The target was peroxisomal coenzyme A diphosphatase NUDT7 from Lentibacillus.

Target sequence: MLRAEELIKRVDQHSPSLLGKEHYREYGILIPLIMVKGEIHLLFEVRAMNMRSQPGDVCFPGGRMEDGDINPEACAVRETCEEIGLTPSQIHNIHKLGHVISEGRIIHLFTGFIPSEDPLNPDPGEVDHVFTAPLDYFMTTTPERYQVGFRAIPEKDFPLDLIQGGENYNWQKRYIEELFFKYEDKVIWGLTAYLITRLINIVKP

Starting nanobody, numbered sequentially along the chain: QVQLVESGGGLVQAGGSLRLSCAASGSISDIYYTGWYRQAPGKQRELVAAIFNDGRTDYADSVKGRFTLSRDNAKNTVYLQMNSLKPEDTAVYYCNVLYKKIYWGQGTQVTVSS

The two are predicted to dock like this:
Amino acid sequence: MLRAEELIKRVDQHSPSLLGKEHYREYGILIPLIMVKGEIHLLFEVRAMNMRSQPGDVCFPGGRMEDGDINPEACAVRETCEEIGLTPSQIHNIHKLGHVISEGRIIHLFTGFIPSEDPLNPDPGEVDHVFTAPLDYFMTTTPERYQVGFRAIPEKDFPLDLIQGGENYNWQKRYIEELFFKYEDKVIWGLTAYLITRLINIVKP
Amino acid sequence: QVQLVESGGGLVQAGGSLRLSCAASGSISDIYYTGWYRQAPGKQRELVAAIFNDGRTDYADSVKGRFTLSRDNAKNTVYLQMNSLKPEDTAVYYCNVLYKKIYWGQGTQVTVSS
């Protein structure tokens, strides 16, 4: 049996943190910035068509944190280097913008400048190809907005008799907003579009 | 291709010292960081210390003040000086580096007897 003074001591020694953080998948994502003809462009990947998730989707370099990643910046750097064929010293002015919480994920978001003269070497196992789009396009374009609705589907034999309301329990519907940017023949949506809006919010005058 | 070789492990009595080395093969000037990790039997691997390309260092609380990192860029080698060793420091020590991707060494055993 835990005594009050022992409880207080243990709680006092605890540093405040995100409780339940271990249930989130943590990611590092870097938005690569590249100078093209004197203008700032964002560099995007089109995911390889043989990938298990989101084949052919437009994304930024990034991925899930691994045991060897010292911190989220290291994860974002590692994934960028693996996916587009850079060394760490080729990524300049790395800044953390913050983190985004999305659908069970904590996404640590960074920007960094990459060289415009050196050829990239995308990993064909993860990247079909890369392309760039001007930052100014995103700063001057309102993305199209759509809603995606979700409803709860309890498992078979969910114990409805243990909750107030029973079988009449009101499972609140939930919606998320999906944003779409259309640039040339590319459609940029989902998390990638959302991250762009976070960057635009920070850099707009 | 990068290969890492750890060395300097061994058996030491409590209060003693060891210096671990993590030597990277090849011409790799763009290592982002070198990290030292340890794994005791039945436990998860944990970060002990790290040194970044800009000279920043980070240490686990359990080793601050006792362990010190240093780097010899000419030899592509990072050293972990471990002083005031305790039995709870007993583990296999691994290094890793980030250079385009993460590379791991095979580990070196450190055993601290009481």
């Amino acid at each position: 049996m835990l005594r009050a003074e022992e409880l207080i001591k243990r709680v006092d020694q605890h540093s405040p943190s995100l409780l339940g953080k271990e249930h989130y998948r943590e990611y590092g994502i870097l938005i690569p910035l590249i100078m093209v003809k004197g203008e700032i462009h964002l560099l995007f990947e089109v995911r390889a068509m043989n990938m298990r998730s989101q084949p052919g989707d437009v994304c930024f370099p990034g991925g899930r944190m691994e045991d060897g990643d010292i911190n989220p910046e290291a994860c974002a750097v590692r994934e960028t280097c693996e996916e587009i064929g850079l060394t760490p010293s080729q990524i300049h002015n790395i800044h953390k913008l913050g983190h985004v919480i999305s659908e069970g994920r904590i996404i640590h978001l960074f920007t960094g400048f990459i060289p415009s003269e050196d050829p990239l070497n995308p990993d064909p196992g993860e990247v079909d190809h890369v392309f760039t789009a001007p930052l100014d396009y995103f700063m001057t374009t309102t993305p199209e907005r759509y809603q995606v609705g979700f409803r709860a589907i309890p498992e078979k034999d969910f114990p409805l008799d243990l909750i107030q309301g029973g079988e009449n329990y009101n499972w609140q519907k939930r919606y998320i907003e999906e944003l779409f940017f259309k640039y040339e023949d590319k459609v940029i949506w989902g998390l990638t579009a959302y991250l762009i809006t976070r960057l635009i919010n920070i850099v707009k005058p | 291709q990068v290969q890492l070789v750890e060395s300097g492990g061994g058996l030491v009595q409590a209060g003693g010292s060891l210096r671990l080395s993590c030597a990277a093969s090849g011409s790799i000037s763009d290592i982002y960081y070198t990290g030292w990790y340890r794994q005791a039997p039945g436990k998860q691997r944990e970060l002990v210390a790290a040194i970044f390309n800009d000279g920043r260092t980070d240490y686990a609380d359990s080793v601050k003040g006792r362990f010190t990192l240093s780097r010899d860029n000419a030899k592509n080698t990072v050293y972990l000086q471990m002083n005031s060793l305790k039995p709870e420091d007993t583990a296999v020590y691994y290094c890793n580096v980030l250079y385009k991707k993460i590379y791991w060494g095979q580990g070196t055993q450190v055993t601290v007897s009481s």

All structures and binding outcomes here were computed from models of the complex, and none was measured.

Relative to the starting design, Asp30Thr+Arg56Ile+Ile102Phe was predicted to bind far worse. The variant had no reliable pose. In the binder's CDR1, Asp30 had hydrogen-bonded to target Thr87 and Ser89, while Ile102 in CDR3 had rested against target Gly68, Asp69 and Arg78. Arg56 in CDR2 had only grazed target Glu73. Losing the carboxylate or adding a bulky ring could each have hurt, and the start remained the running best.

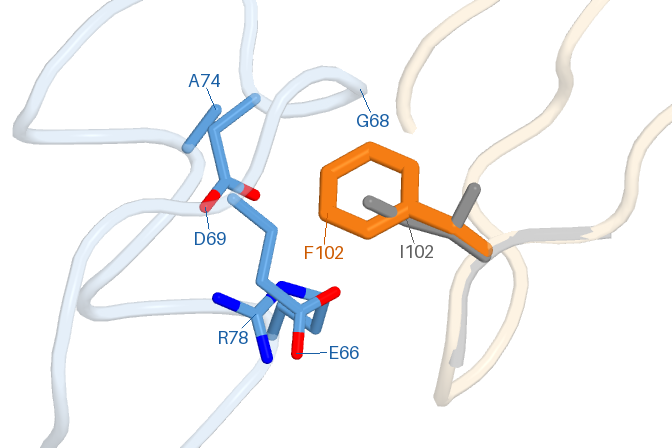
Ile102Phe laid onto the earlier pose near target Gly68, Asp69 and Arg78, with the old side chain gray, the new one orange and target residues blue. Each close-up shows one of several predicted models, with close polar atoms joined by dashes; only those that persist from model to model count as bonds in the text.

Upon Phe52Ile+Leu98Thr+Tyr99Asp, the complex was predicted to form more readily. In CDR2, Ile52 kept the ring's hydrophobic contact with target Ile70. In CDR3, Thr98 held target Arg78 but released Val77, and Asp99 touched target Pro88 where tyrosine had touched Thr87. Binder Lys100 now reached target Cys81 and Glu82. Smaller side chains may have let the loop settle better, and all three swaps were carried forward.

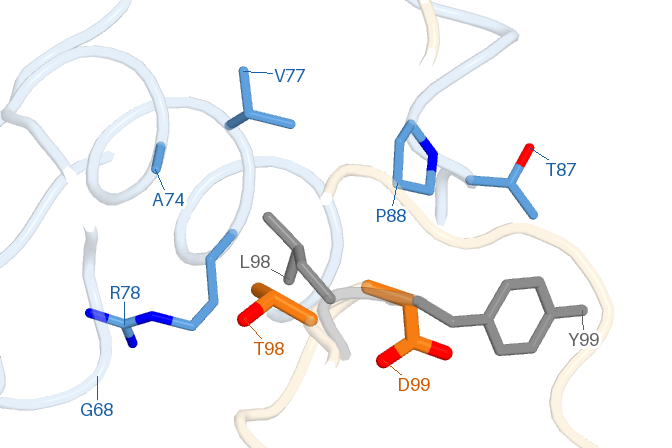
Leu98Thr and Tyr99Asp near target Val77, Arg78, Thr87 and Pro88.

Tyr32Phe+Asp58Tyr was a predicted gain for binding. Phe32 in CDR1 gave up a hydrogen bond to target Glu73 but still lay against Glu73, Ala74, Val77 and Pro88. This largely nonpolar patch seemed to need the ring more than the hydroxyl. Tyr58 in CDR2 brushed target Ile70, where aspartate had made no lasting contact. Both swaps entered the running best.

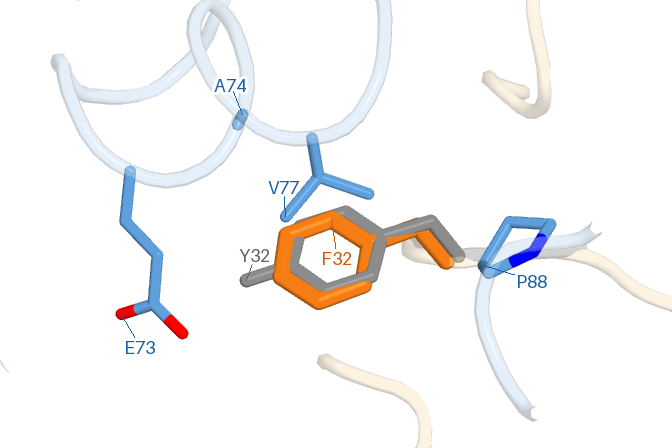
Tyr32Phe beside target Glu73, Ala74, Val77 and Pro88.

Against that design, Phe32Tyr+Tyr33Phe+Ile102Leu was expected to bind much worse. Tyr32 recovered its hydrogen bond to target Glu73, while its neighbor Phe33 lost one to the backbone of target Gly68. Leu102 touched the same target residues as isoleucine, and binder Asp99 left target Pro88. These modest changes did not explain so large a drop, and the swaps were discarded.

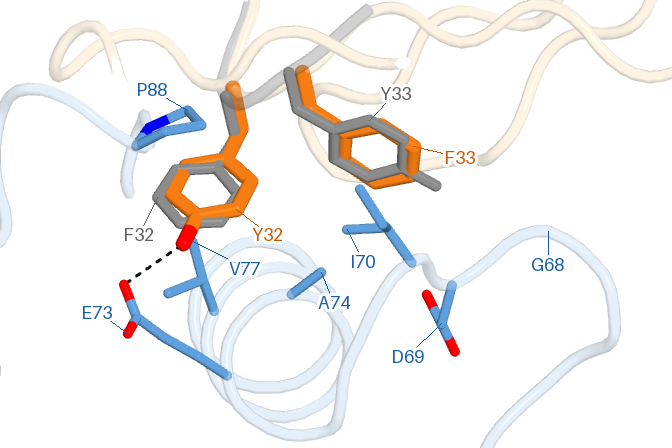
Phe32Tyr and Tyr33Phe near target Gly68, Ile70, Glu73 and Ala74.

With Asp30Ser+Tyr33Asp, the modelled complex formed far less readily. No dependable pose emerged. Serine was shorter than binder Asp30 and lacked its charge, so it may have failed to hold target Thr87 and Ser89. Asp33 would have put a charge where tyrosine had covered nonpolar target Ile70 and Ala74. Neither swap was kept.

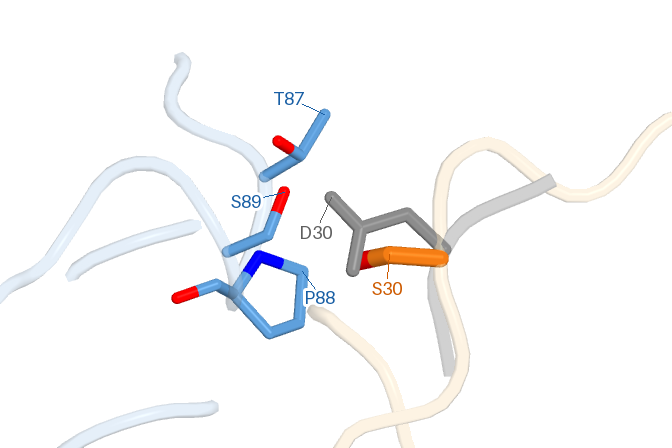
Asp30Ser laid onto the earlier pose beside target Thr87, Pro88 and Ser89.

Phe32Thr+Ile102Asn was a large predicted loss for binding. The variant could not be placed with confidence. Both swaps made a hydrophobic binder side chain polar, plausibly weakening the packing of position 32 on target Val77 and Pro88 and of position 102 on target Gly68 and Arg78. The running best stood.

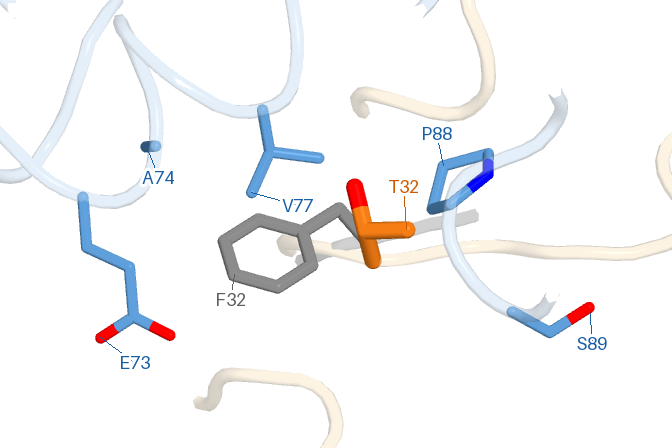
Phe32Thr laid onto the earlier pose near target Ala74, Val77 and Pro88.

Compared with the running best, Asp99Met+Ile102Tyr was expected to bind far worse. Its pose was uncertain. Binder Asp99 had touched target Pro88, and Ile102 had fitted against target Glu66, Gly68 and Arg78. As in the first step, a ring at 102 may have been too bulky, though the methionine could also have been responsible. Both were dropped.

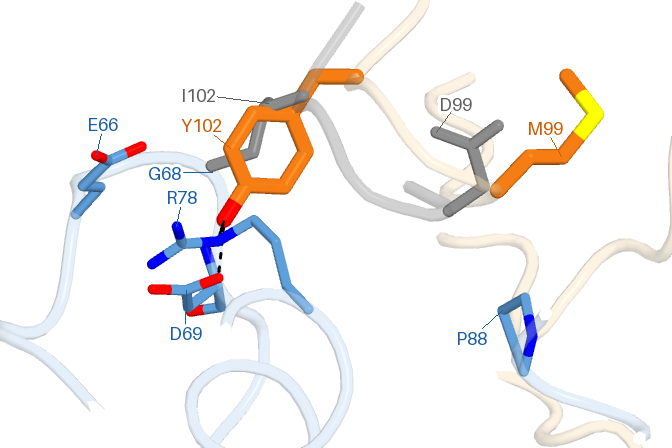
Ile102Tyr and Asp99Met near target Glu66, Gly68, Arg78 and Pro88.

After Ala50Arg+Lys100Arg+Ile102Glu, the complex was computed to form much less readily. It had no trustworthy pose. Arg50 in CDR2 brought a long, charged side chain where alanine had met target Ile70, and Glu102 would have sat near acidic target Glu66. Either seemed harsher than Arg100, which preserved the positive charge beside target Glu82. None was retained.

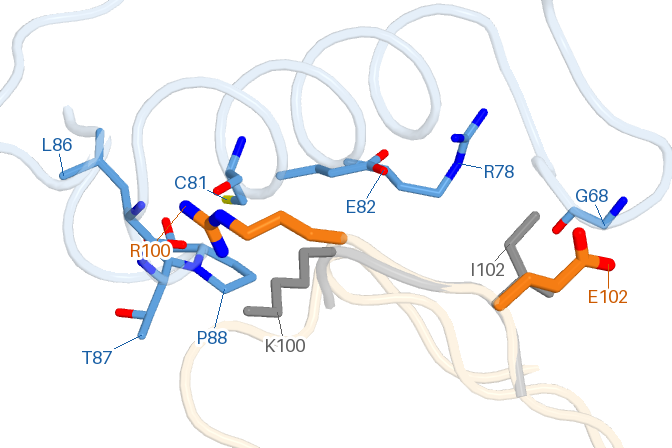
Lys100Arg and Ile102Glu laid onto the earlier pose near target Gly68, Arg78, Cys81 and Glu82.

Phe32Met+Tyr33Ile+Lys100Arg came out as a heavy loss for predicted binding. Arg100 kept target Cys81 and Glu82 and added hydrogen bonds to the backbone of target Gly85 and Leu86. However, Met32 lost target Glu73 and Ala74, Ile33 retained only target Ile70, and binder Asn96 lost its hydrogen bond to target Gly68. The new bonds apparently could not offset the losses elsewhere, and the running best was unchanged.

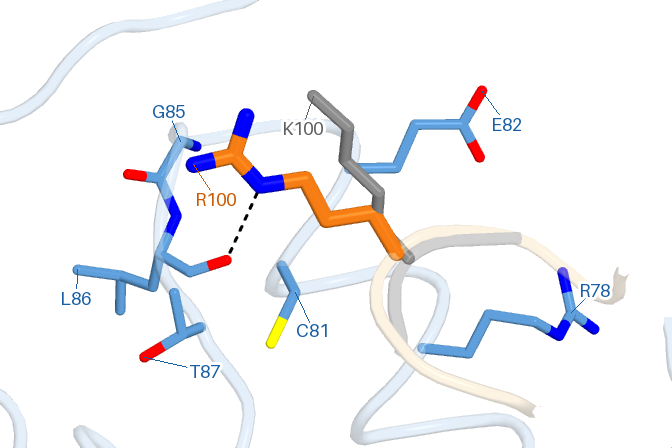
Lys100Arg beside target Cys81, Glu82, Gly85 and Leu86.

Relative to the running best, Phe32Lys+Asp99Gln was computed to bind far worse. The model found no convincing pose. Lysine offered a flexible, charged chain where a flat ring had covered target Ala74, Val77 and Pro88, a likely mismatch. The effect of Gln99, replacing the aspartate beside target Pro88, could not be separated out. The pair was set aside.

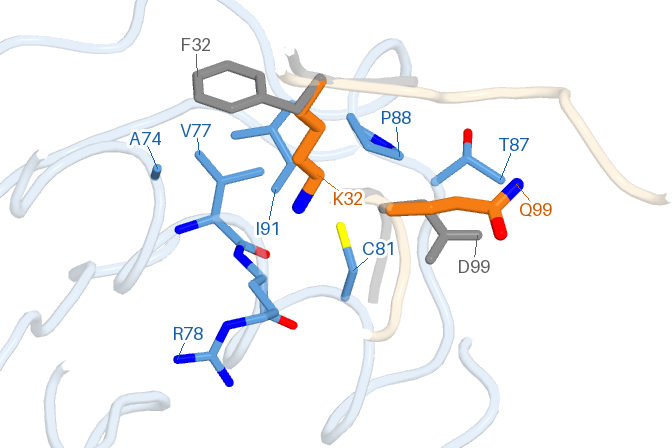
Phe32Lys and Asp99Gln laid onto the earlier pose near target Ala74, Val77 and Pro88.

Upon Phe32Ile+Ile102Met, the complex was predicted to form far less readily. Both binder positions stayed hydrophobic, yet no firm pose resulted. Shape therefore seemed to matter at one or both: isoleucine may not have spanned target Glu73 to Pro88 as the ring had, and methionine lacked the compact branch that had met target Gly68 and Arg78. Neither went forward.

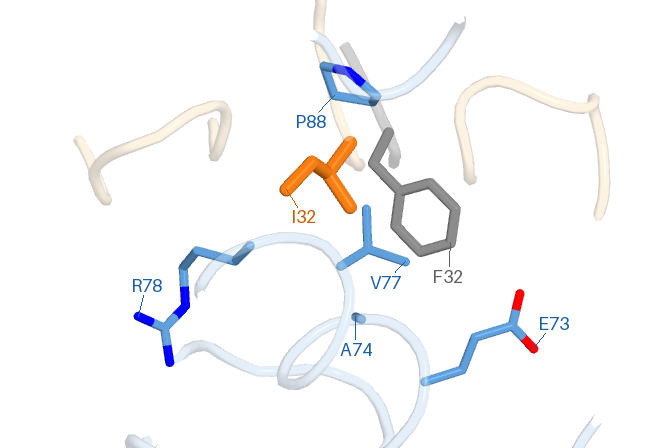
Phe32Ile beside target Glu73, Ala74, Val77 and Pro88.

Asp30His+Phe32Val+Lys100Met was a major loss for modelled binding. The pose was again unresolved. The binder gave up its carboxylate at target Thr87 and Ser89, its ring over target Val77 and its positive charge near target Glu82. Any of these could have contributed, and the running best stayed.

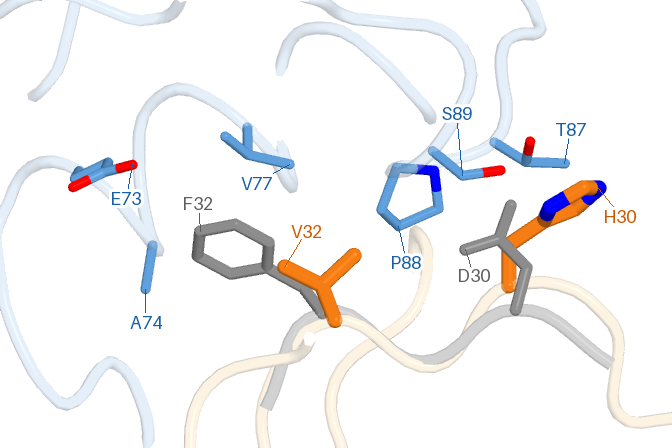
Asp30His and Phe32Val laid onto the earlier pose near target Val77, Thr87, Pro88 and Ser89.

Set against the running best, Tyr33Ile+Asn53Asp+Tyr58Ile was predicted to bind worse. Ile33 kept target Ile70 but lost Ala74 and the hydrogen bond to Gly68, while Ile58 only skimmed target Ile70, as tyrosine had. Asp53 in CDR2 grazed target Pro88 and Ser89, and binder Asp30 lost its hydrogen bonds to target Thr87 and the Ser89 backbone. A second carboxylate nearby may have unsettled Asp30. These swaps were not adopted.

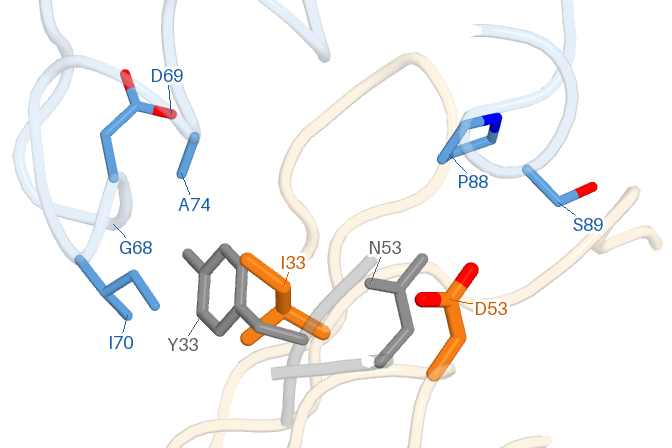
Tyr33Ile and Asn53Asp near target Ile70, Ala74, Pro88 and Ser89.

With Tyr33Met+Thr98Glu+Asp99Tyr, the complex was expected to form much less readily. Glu98 made a salt bridge with target Arg78 and a hydrogen bond to the Ile70 backbone, but also came close to target Asp69, where repulsion may have outweighed those gains. Met33 kept only target Ile70, Tyr99 touched target Thr87 and Pro88, and binder Asp30 lost packing against target Pro88 and Ser89. The running best remained.

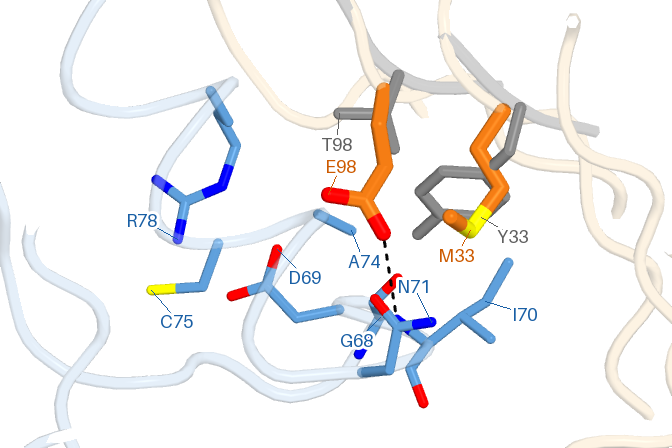
Thr98Glu and Tyr33Met near target Asp69, Ile70 and Arg78.

Tyr33Val+Thr57Arg was a predicted gain for binding. Val33 touched only target Ile70, giving up Ala74 and the hydrogen bond to Gly68, and binder Ile102 picked up target Asp69. Position 57 in CDR2 made no stable contact before or after. Isoleucine at 33 had shown the same contacts in poorer variants, so the contacts did not explain the gain, although the tyrosine was evidently dispensable. Both swaps were kept.

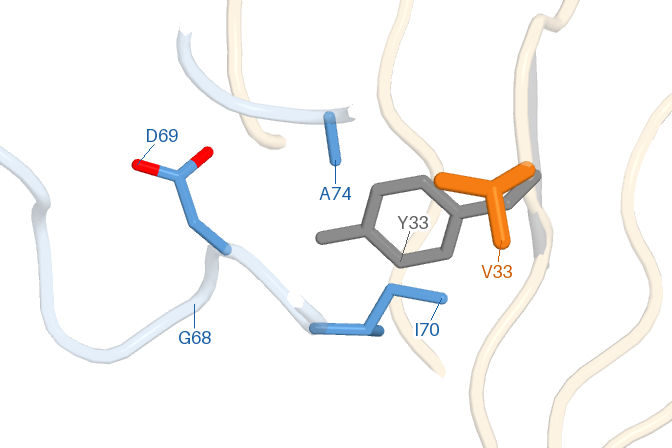
Tyr33Val near target Gly68, Asp69, Ile70 and Ala74.

That variant was the best overall, with a confidently modelled interface and far better predicted binding than the start. It carried Tyr32Phe+Tyr33Val+Phe52Ile+Thr57Arg+Asp58Tyr+Leu98Thr+Tyr99Asp.

Final sequence: QVQLVESGGGLVQAGGSLRLSCAASGSISDIFVTGWYRQAPGKQRELVAAIINDGRRYYADSVKGRFTLSRDNAKNTVYLQMNSLKPEDTAVYYCNVTDKKIYWGQGTQVTVSS

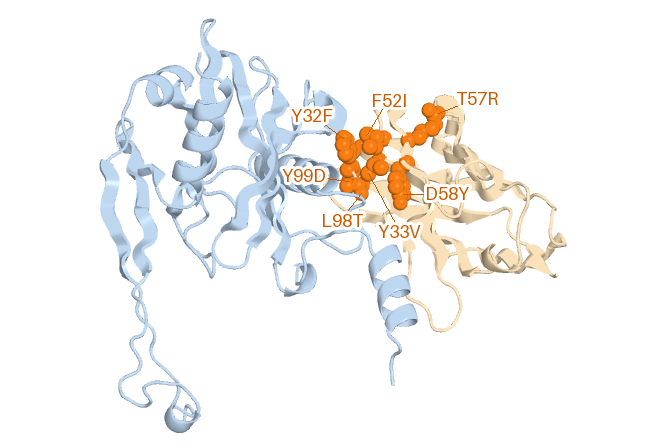
The final complex, with the target pale blue, the binder pale orange and side chains that differ from the start as orange spheres.

Since every step combined swaps, the preferences at single positions remained inferences. The predictions favored aspartate at binder position 30, hydrogen-bonded to target Thr87 and Ser89, an aromatic ring at 32 over target Ala74, Val77 and Pro88, and isoleucine at 102 against target Gly68 and Arg78. Target Ile70 suited a nonpolar cluster of binder Val33, Leu47, Ala50 and Ile52. Binder Tyr37 and Asn96 hydrogen-bonded to the backbone of target Gly68, and binder Arg56 formed a salt bridge with target Glu73. In CDR3, the models favored compact Thr98 and Asp99, with Lys100 beside target Cys81 and Glu82. They argued against replacing binder Asp30 or Ile102, removing the ring at 32, placing charges against target Ile70, or bringing a carboxylate close to target Asp69.